# Fitting a helical minibinder to a bacterial copper chaperone

The site on this bacterial copper chaperone poses a problem of mixed chemistry. Small side chains and an exposed histidine lie among lysine, glutamate and aspartate, so a binder must cover the nonpolar patches without stranding charged groups away from water or a partner.

Target sequence: MTTTVLHVAGMSCQNCVKHVTEALRDVQGVDSVEVSLAGASATLQSAGPLSGDALRAAVEEAGYSITA

Starting sequence of the 93-residue minibinder: SEEDEEEAAAAGGASAAERRHIVEQNRRSIRRIRRLLRRYGGRDPELAAALRDLLEKVERPLREGGPVDELFDRQIAFMRQRRALRERVRRLQ

In silico complex, binder last:
Amino acid sequence: MTTTVLHVAGMSCQNCVKHVTEALRDVQGVDSVEVSLAGASATLQSAGPLSGDALRAAVEEAGYSITA
Amino acid sequence: SEEDEEEAAAAGGASAAERRHIVEQNRRSIRRIRRLLRRYGGRDPELAAALRDLLEKVERPLREGGPVDELFDRQIAFMRQRRALRERVRRLQ
């Protein structure tokens, strides 16, 4: 079990939160995703390590960006 | 266009920006579905049928000028359905 926390800029509403959630669920290896609008963050659970490039690509393809 | 002006007047700007964002995402999804149909549609008729169903579900609300919330809902449903089909597409690669 691996926990990954991403900081996501550009989320301004609950529709945006839903969109980012589904984008991250598309990344290979992601078991669960929890997105916090107030925290500007996404917390991912996975069995093994995730590709940082794949996570960034998924978030950017949805129209948002990773800040940290 | 008249629908862009009507949405902006009703929404006060912020919803118009959300609409532009989700419309672009819907258009990207349409292009991706069409690419998959071109590349794999002849090799797996059931996949082709599923992709055509997805395409119609995304195109219809966009073509009809649906509310922003519906466009988001359709994009999310598309992403979930595409995830369900991903293993089938992977087998064709």
């Amino acid at each position: 079990m691996t926990t990954t926390v991403l900081h996501v800029a550009g989320m301004s509403c609950q529709n945006c939160v839903k969109h980012v959630t589904e984008a991250l669920r598309d990344v290979q290896g992601v078991d669960s995703v929890e997105v916090s609008l107030a925290g500007a963050s996404a917390t991912l659970q996975s069995a093994g390590p995730l590709s940082g490039d794949a996570l960034r690509a998924a978030v950017e393809e949805a129209g948002y960006s990773i800040t940290a | 266009s008249e629908e862009d002006e009507e949405e902006a007047a009703a929404a006060g700007g912020a919803s118009a920006a959300e609409r532009r964002h989700i419309v672009e995402q819907n258009r990207r999804s349409i292009r991706r579905i069409r690419r998959l149909l071109r590349r794999y549609g002849g090799r797996d008729p059931e996949l082709a049928a599923a992709l055509r169903d997805l395409l119609e579900k995304v195109e219809r609300p966009l073509r009809e000028g649906g509310p922003v919330d519906e466009l988001f809902d359709r994009q999310i449903a598309f992403m979930r359905q595409r995830r369900a089909l991903r293993e089938r597409v992977r087998r064709l690669q």

All structures and effects on binding described here come from computation, not experiment.

The site comprises the target's helical residues Asn15, Cys16, Lys18, His19, Glu22, Ala23, Asp26, Glu61 and Ala62, with Cys13, Gly63 and Tyr64 in loops. The binder starts with helix 2 against the target's Glu61–Tyr64 stretch and helix 4 along its Asn15–Asp26 stretch. Each variant is built on and compared with the template, the best design so far. Edits are always in the binder.

## 1. Ser29→Ile and Gln75→Ala

With Ser29→Ile in helix 2 and Gln75→Ala in helix 4, the variant comes out behind in the prediction. Ser29 has no persistent target contact, and Gln75 only grazes the target's His19. The variant cannot be placed reliably, and such sparse starting contacts do not explain why.

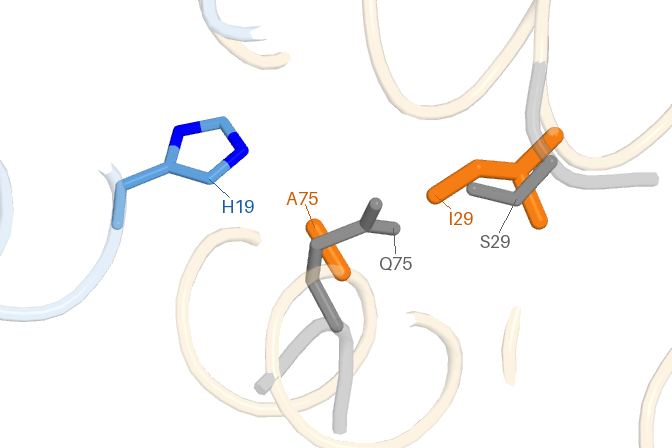
Gln75→Ala and Ser29→Ile with the target's His19; old side chains are gray, new ones orange and target residues blue. The close-ups each come from a single predicted structure, whose polar contacts are dashed; the text follows the consensus of the predictions, so the two can differ.

## 2. Ala48→Gly and Met79→Ile

Ala48→Gly in helix 3 and Met79→Ile in helix 4 are together expected to reduce affinity. Met79 lies across the target's His19, Glu22 and Ala23, while Ala48 makes no lasting contact. No dependable pose emerges. Glycine could loosen its helix, or branched isoleucine could fit differently from flexible methionine.

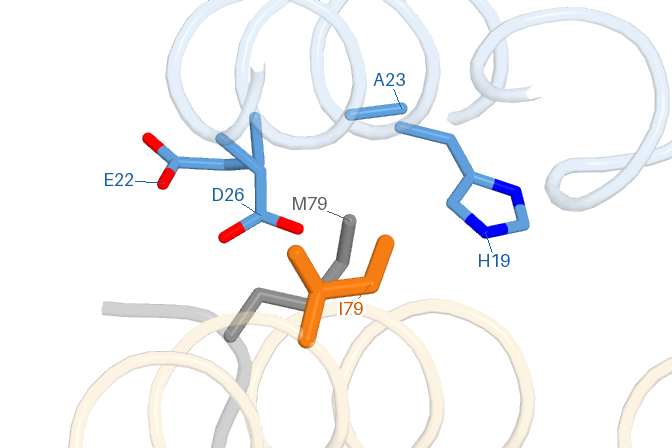
Met79→Ile with the target's His19, Glu22, Ala23 and Asp26.

## 3. Gln75→Asn, Met79→Leu and Arg86→Thr

Three helix 4 edits, Gln75→Asn, Met79→Leu and Arg86→Thr, are predicted to be damaging. Arg86 holds the target's Asp26 by a salt bridge and a backbone hydrogen bond, and short, neutral threonine cannot replace that ion pair. But both other edits alter residues beside the target's His19, and the uncertain pose leaves the cause open.

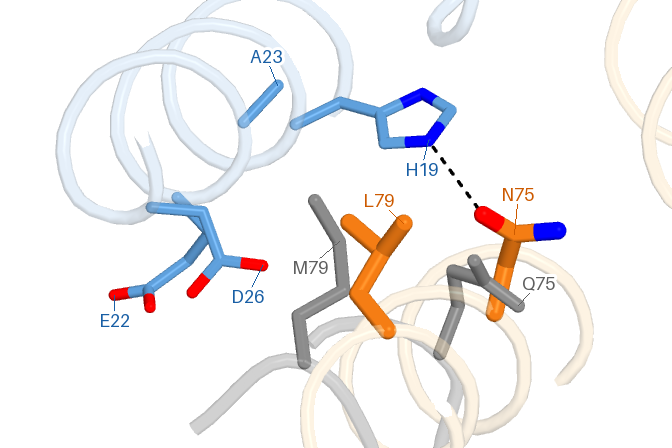
Met79→Leu and Gln75→Asn with the target's His19, Glu22, Ala23 and Asp26.

## 4. Arg28→Tyr and Phe72→Asn

Combining Arg28→Tyr in helix 2 with Phe72→Asn in helix 4 puts the variant far behind in the prediction. Arg28 only brushes the target's Glu60 and Glu61, whereas Phe72 covers its Asn15 and His19. Trading that broad ring for a small amide is the likelier culprit, although there is no trustworthy pose to inspect.

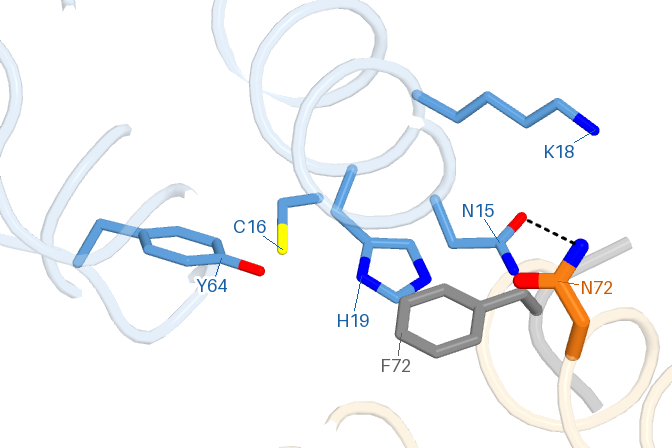
Phe72→Asn with the target's Asn15, Cys16, Lys18, His19 and Tyr64.

## 5. His21→Phe and Gln25→Val

His21→Phe and Gln25→Val, a turn apart on helix 2, are expected to enhance affinity. His21 hydrogen-bonds to the target's Tyr64 and Ala62 backbone, and Gln25 to its Glu61 backbone. All these bonds go. Phe21 keeps the packing against the target's Gly63 and Tyr64 and adds His19, which the binder's Val25 and Ile76 also touch.

Nonpolar cover may be worth more here than hydrogen bonds that must compete with water. Both edits enter the template.

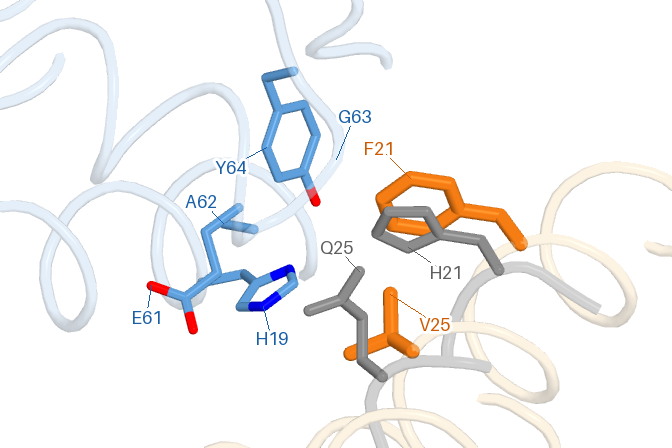
His21→Phe and Gln25→Val with the target's His19, Glu61, Ala62, Gly63 and Tyr64.

## 6. Arg60→Glu and Gln75→Ala

The prediction places Arg60→Glu in helix 3, paired with Gln75→Ala, behind the template. Position 60 stays off the interface, and Ala75 gives up a faint touch on the target's His19. The binder's Arg83 also loses its salt bridge and backbone hydrogen bond to the target's Glu22, and its contact with the target's Arg25. Reversing a charge might disfavor this acidic site, but the effect is not isolated.

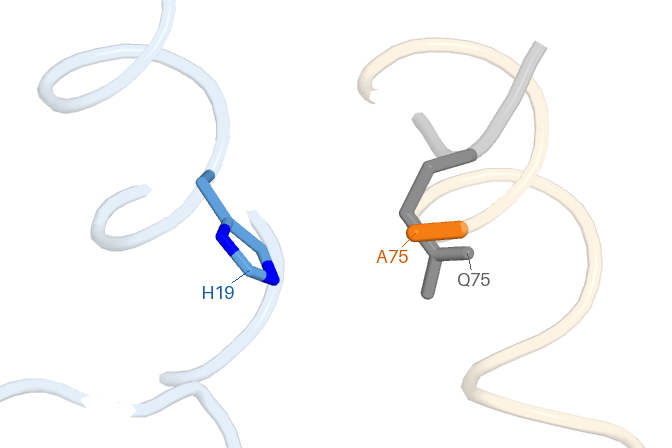
Gln75→Ala with the target's His19.

## 7. Gln75→Ala and Met79→Ile

Gln75→Ala with Met79→Ile is predicted to be tolerated, leaving affinity about level. Ala75 now rests against the target's His19. Ile79 keeps the target's Glu22 and Ala23 but trades His19 for Asp26, and the binder's Phe21 also leaves His19. Neither edit seems inherently prohibitive, so their earlier setbacks may reflect their partners or templates. The template is unchanged.

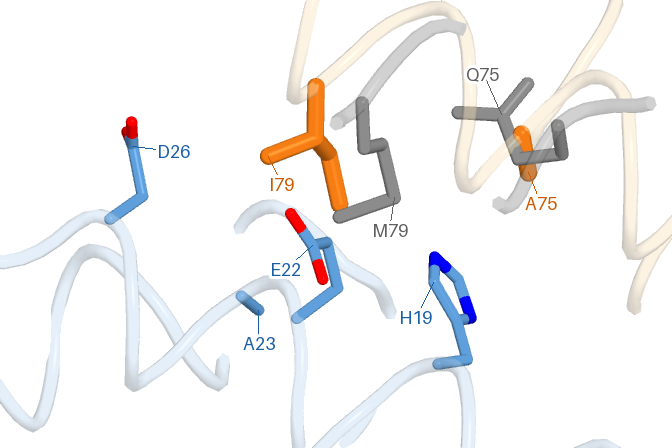
Met79→Ile and Gln75→Ala with the target's His19, Glu22, Ala23 and Asp26.

## 8. Glu64→Arg, Met79→Ile and Val89→Ile

This variant, with Glu64→Arg in helix 3 and Met79→Ile and Val89→Ile in helix 4, comes out ahead in the prediction. Binder positions 64 and 89 have no regular target contact before or after. Ile79 again sits on the target's Glu22, Ala23 and Asp26. The binder's Gln75 settles against the target's His19 as Phe21, Val25 and Ile76 withdraw from it.

Isoleucine plausibly suits the alanine and the carbon stems of the flanking acids, but the gain could equally be indirect. All three edits are kept.

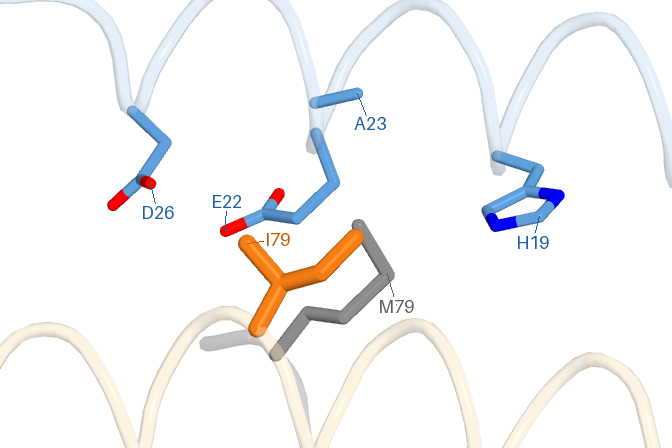
Met79→Ile with the target's His19, Glu22, Ala23 and Asp26.

## 9. Arg28→Lys and Gln75→Lys

Arg28→Lys and Gln75→Lys are expected to reduce affinity sharply. In this template Arg28 hydrogen-bonds to the backbone of the target's Glu61, a bond lysine does not keep. Lys75 still lies against the target's His19, where its charge may be poorly accommodated. The binder's Arg80 loses its packing with the target's Glu22, and a new salt bridge from binder Asp73 to target Lys18 does not rescue the variant.

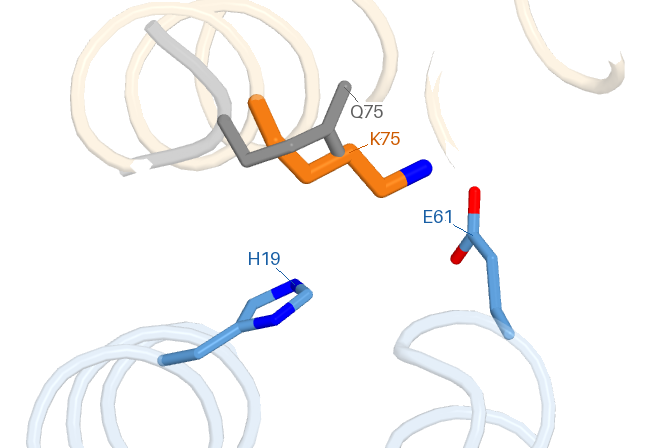
Gln75→Lys with the target's His19 and Glu61.

## 10. Val25→Gln and Gln75→Glu

Predicted affinity hardly moves with Val25→Gln and Gln75→Glu. Valine and glutamine at binder position 25 both only skim the target's His19, Ala62 and Gly63, with glutamine also brushing Glu61. Glu75 maintains contact with the target's His19, the binder's Phe21 and Ile76 return to it, and binder Asp73 pairs with target Lys18. Valine thus looks dispensable in this combination, but the template stays.

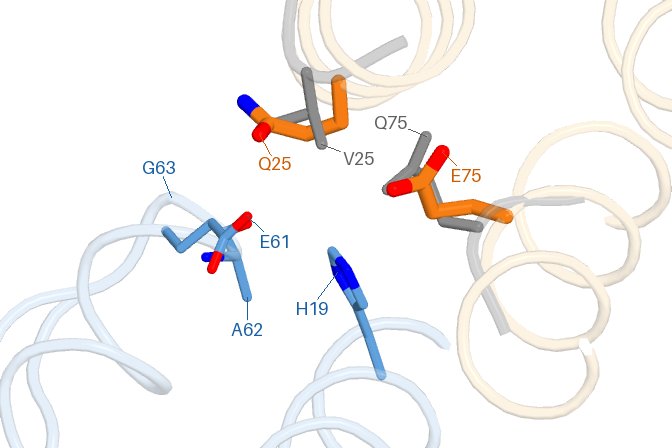
Val25→Gln and Gln75→Glu with the target's His19, Glu61, Ala62 and Gly63.

## 11. Ala16→Leu and Gln81→Glu

Ala16→Leu in helix 2 and Gln81→Glu in helix 4 are predicted to be advantageous. Neither position engages the target, before or after. The binder's Ile76 regains the target's His19, and its Arg80 no longer sits near the like-charged target Arg25. A subtle resettling of the helices could be responsible, though the contacts offer no direct explanation. Both edits join the template.

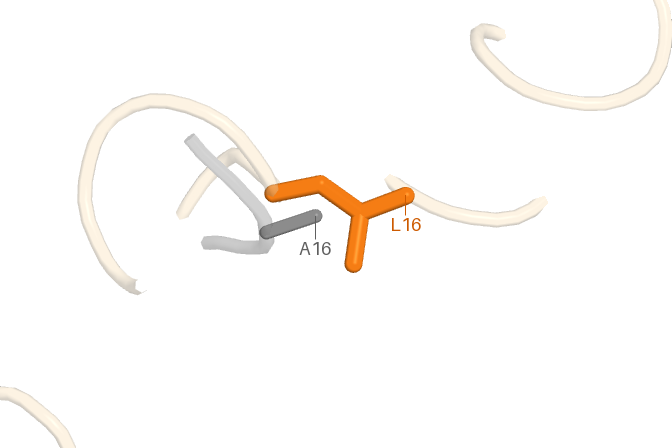
Ala16→Leu, with no target residue close enough to be drawn.

## 12. Glu18→Phe, Ile76→Ala and Arg86→Gln

Glu18→Phe in helix 2, with Ile76→Ala and Arg86→Gln in helix 4, falls far behind in the prediction. The binder's Glu18 touches the target's Cys13 and hydrogen-bonds to its Asn15; Ile76 spans the target's Lys18, His19 and Glu22; and Arg86 pairs with its Asp26. The edits remove a hydrogen-bond acceptor, nonpolar bulk and a charge at once. With no credible pose, any of them could be to blame.

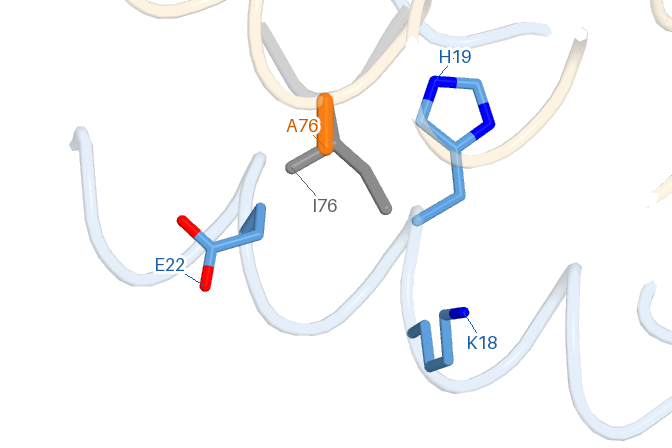
Ile76→Ala, with the variant laid onto the template's pose, beside the target's Lys18, His19 and Glu22.

## 13. Val23→Ile, Gln75→Phe and Ile89→Leu

Severe damage is predicted for Val23→Ile in helix 2 together with Gln75→Phe and Ile89→Leu. Of the three original residues, only Gln75 consistently meets the target, at His19. The modelled placement becomes unreliable. A rigid ring may crowd that histidine, although the two conservative edits could also disturb the binder's own packing.

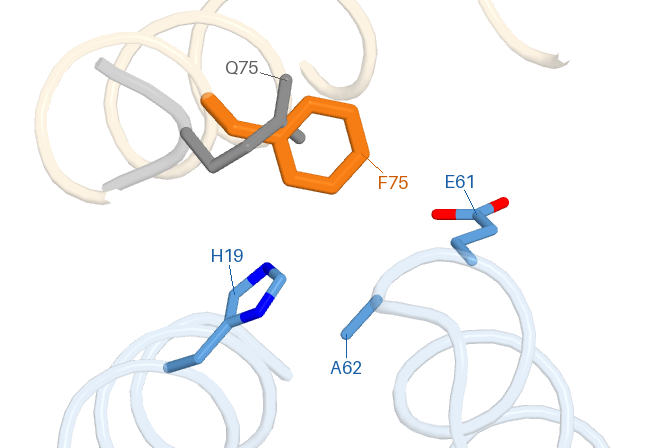
Gln75→Phe with the target's His19, Glu61 and Ala62.

## 14. Phe21→His and Val25→Gln

Restoring the starting residues through Phe21→His and Val25→Gln is expected to reduce affinity greatly. His21 still lies against the target's Gly63 and Tyr64 and recovers the Tyr64 hydrogen bond, while Gln25 contacts the target's Ala62. The binder's Glu18, however, loses its bond to the target's Asn15.

Because Gln25 is tolerated in variant 10, the inference is that Phe21 matters more, though neither edit is tested alone.

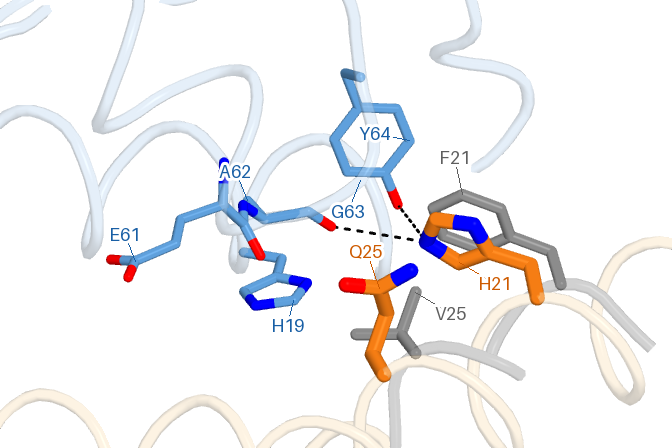
Phe21→His and Val25→Gln with the target's His19, Glu61, Ala62, Gly63 and Tyr64.

## 15. Phe21→Leu, Asp69→Asn and Phe72→Leu

Phe21→Leu, joined by Asp69→Asn and Phe72→Leu in helix 4, is predicted to be very damaging. Phe21 covers the target's Gly63 and Tyr64, Phe72 covers its Asn15, Cys16 and His19, and Asp69 hydrogen-bonds to its Asn15. No clear binding mode survives. Leucine is nonpolar but lacks a flat face, so ring shape may matter, as may the aspartate's charge.

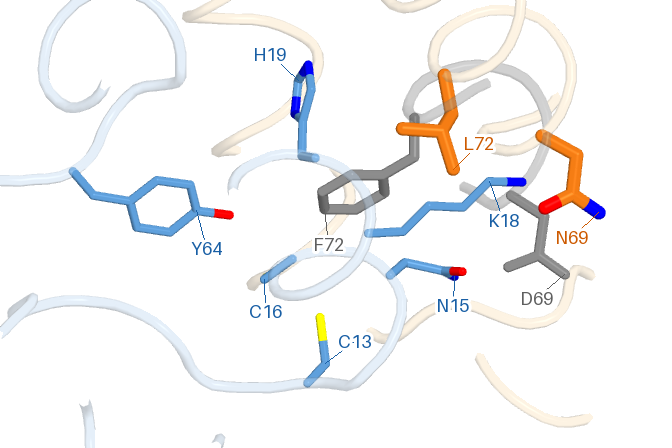
Phe72→Leu and Asp69→Asn with the target's Cys13, Asn15, Cys16, Lys18, His19 and Tyr64.

## 16. Val25→Asn and Gln75→Glu

With Val25→Asn and Gln75→Glu, the variant comes out behind in the prediction. Asn25 turns a glancing contact into a hydrogen bond to the target's Ala62 backbone, and Glu75 stays against its His19, but the binder's Ile79 loses the target's Ala23. Glu75 is tolerated in variant 10, so suspicion falls on asparagine, whose bond may not repay its desolvation and lower helix propensity.

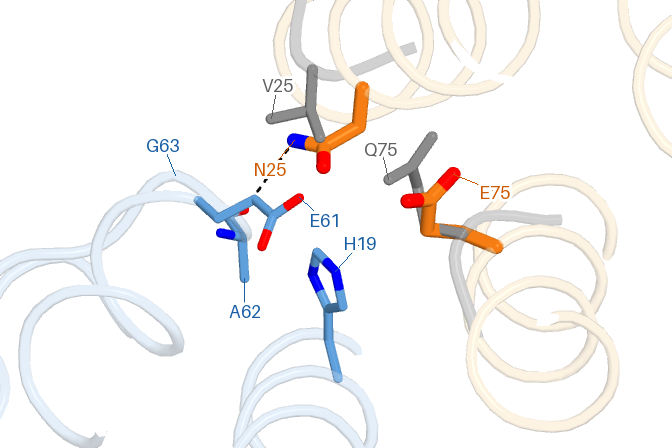
Val25→Asn and Gln75→Glu with the target's His19, Glu61, Ala62 and Gly63.

## 17. Leu71→Tyr and Ile79→Trp

A large loss of affinity is expected from Leu71→Tyr and Ile79→Trp, both in helix 4. Leu71 has no stable target contact, while Ile79 fits against the target's Glu22, Ala23 and Asp26. The variant has no well-defined pose. Tryptophan may be too large for that spot, or tyrosine may disrupt the binder's fold.

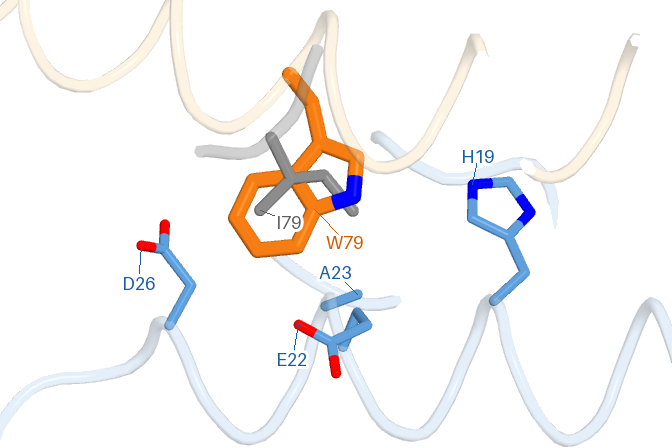
Ile79→Trp, with the variant laid onto the template's pose, beside the target's His19, Glu22, Ala23 and Asp26.

## 18. Arg28→Asp and Arg80→Ala

Arg28→Asp in helix 2 and Arg80→Ala in helix 4 are expected to enhance affinity. Arg28 gives up its hydrogen bond to the target's Glu61 backbone, and Arg80 its packing and salt bridge with the target's Glu22. Neither replacement holds a target contact. The binder's Arg86 gains a salt bridge to the target's Glu61, while Arg32 lets go of that residue and Arg82 loses its bridge to the target's Asp26.

Thinning a crowd of arginines may let the others pair more favorably. The result also suggests that losing Arg28's bond does not alone explain variant 9. Both edits are carried forward.

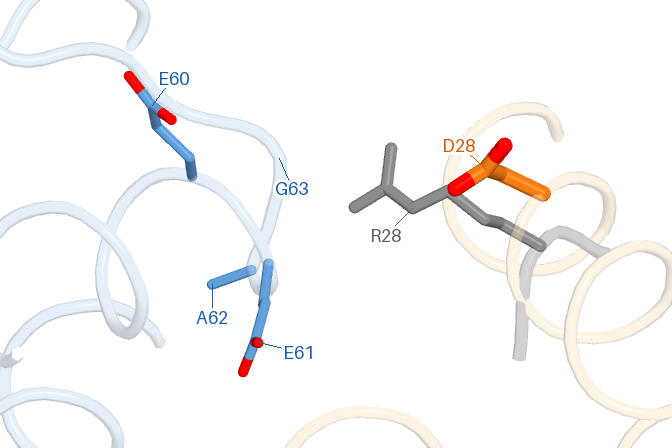
Arg28→Asp with the target's Glu60, Glu61, Ala62 and Gly63.

## 19. Asp73→Glu and Gln75→Met

Asp73→Glu and Gln75→Met, both in helix 4, leave the variant far behind in the prediction. Asp73 forms a salt bridge with the target's Lys18, and Gln75 rests against its His19. The variant's position on the target is unresolved. Glutamate keeps the charge but changes its reach, and methionine removes a polar tip; either could upset the fit.

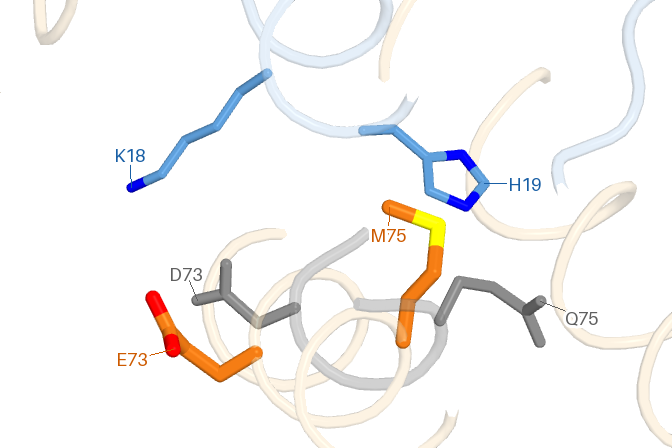
Gln75→Met and Asp73→Glu with the target's Lys18 and His19.

## What this target wants from a binder

The best design is variant 18, which comes out far ahead of the start in the prediction and has a confidently modelled interface. It carries Ala16→Leu, His21→Phe, Gln25→Val, Arg28→Asp, Glu64→Arg, Met79→Ile, Arg80→Ala, Gln81→Glu and Val89→Ile.

Final sequence: SEEDEEEAAAAGGASLAERRFIVEVNRDSIRRIRRLLRRYGGRDPELAAALRDLLEKVERPLRRGGPVDELFDRQIAFIAERRALRERIRRLQ

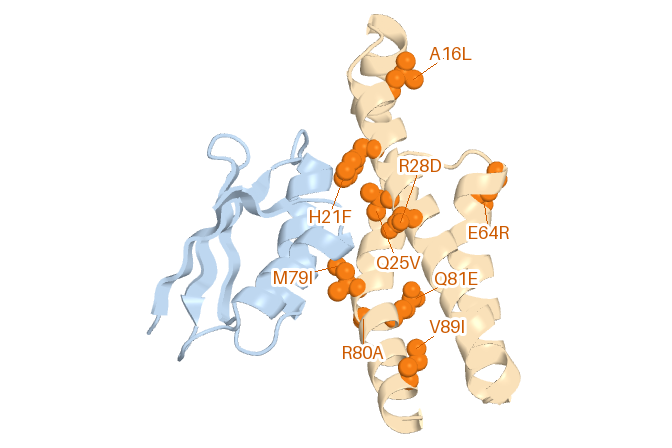
The final complex, with the target pale blue, the binder pale orange and side chains that differ from the start as orange spheres.

The predictions favor a nonpolar center with two aromatic rings: binder Phe21 over the target's Gly63 and Tyr64, and Phe72 over its Asn15, Cys16 and His19. Medium aliphatic side chains continue the strip, with Ile76 on the target's Lys18, His19 and Glu22, and Ile79 on its Glu22, Ala23 and Asp26. Binder position 75, beside the target's His19, is best served by glutamine, with alanine or glutamate tolerated in some combinations.

Around this center, the models favor complementary polar groups. The binder's Glu18 and Asp69 hydrogen-bond to the target's Asn15, and Asp73 pairs with its Lys18. At the acidic end, the binder's Arg83 pairs with the target's Asp26, and Arg82 and Arg86 with its Glu61.

The predictions disfavor variants that replace either phenylalanine, shrink Ile76, neutralize Arg86, or put tryptophan at 79 or lysine, phenylalanine or methionine at 75. Each of these comes with other edits, so the individual lessons remain inferences. They also caution against chasing polar contacts for their own sake, since two of the predicted gains come with the loss of hydrogen bonds or salt bridges.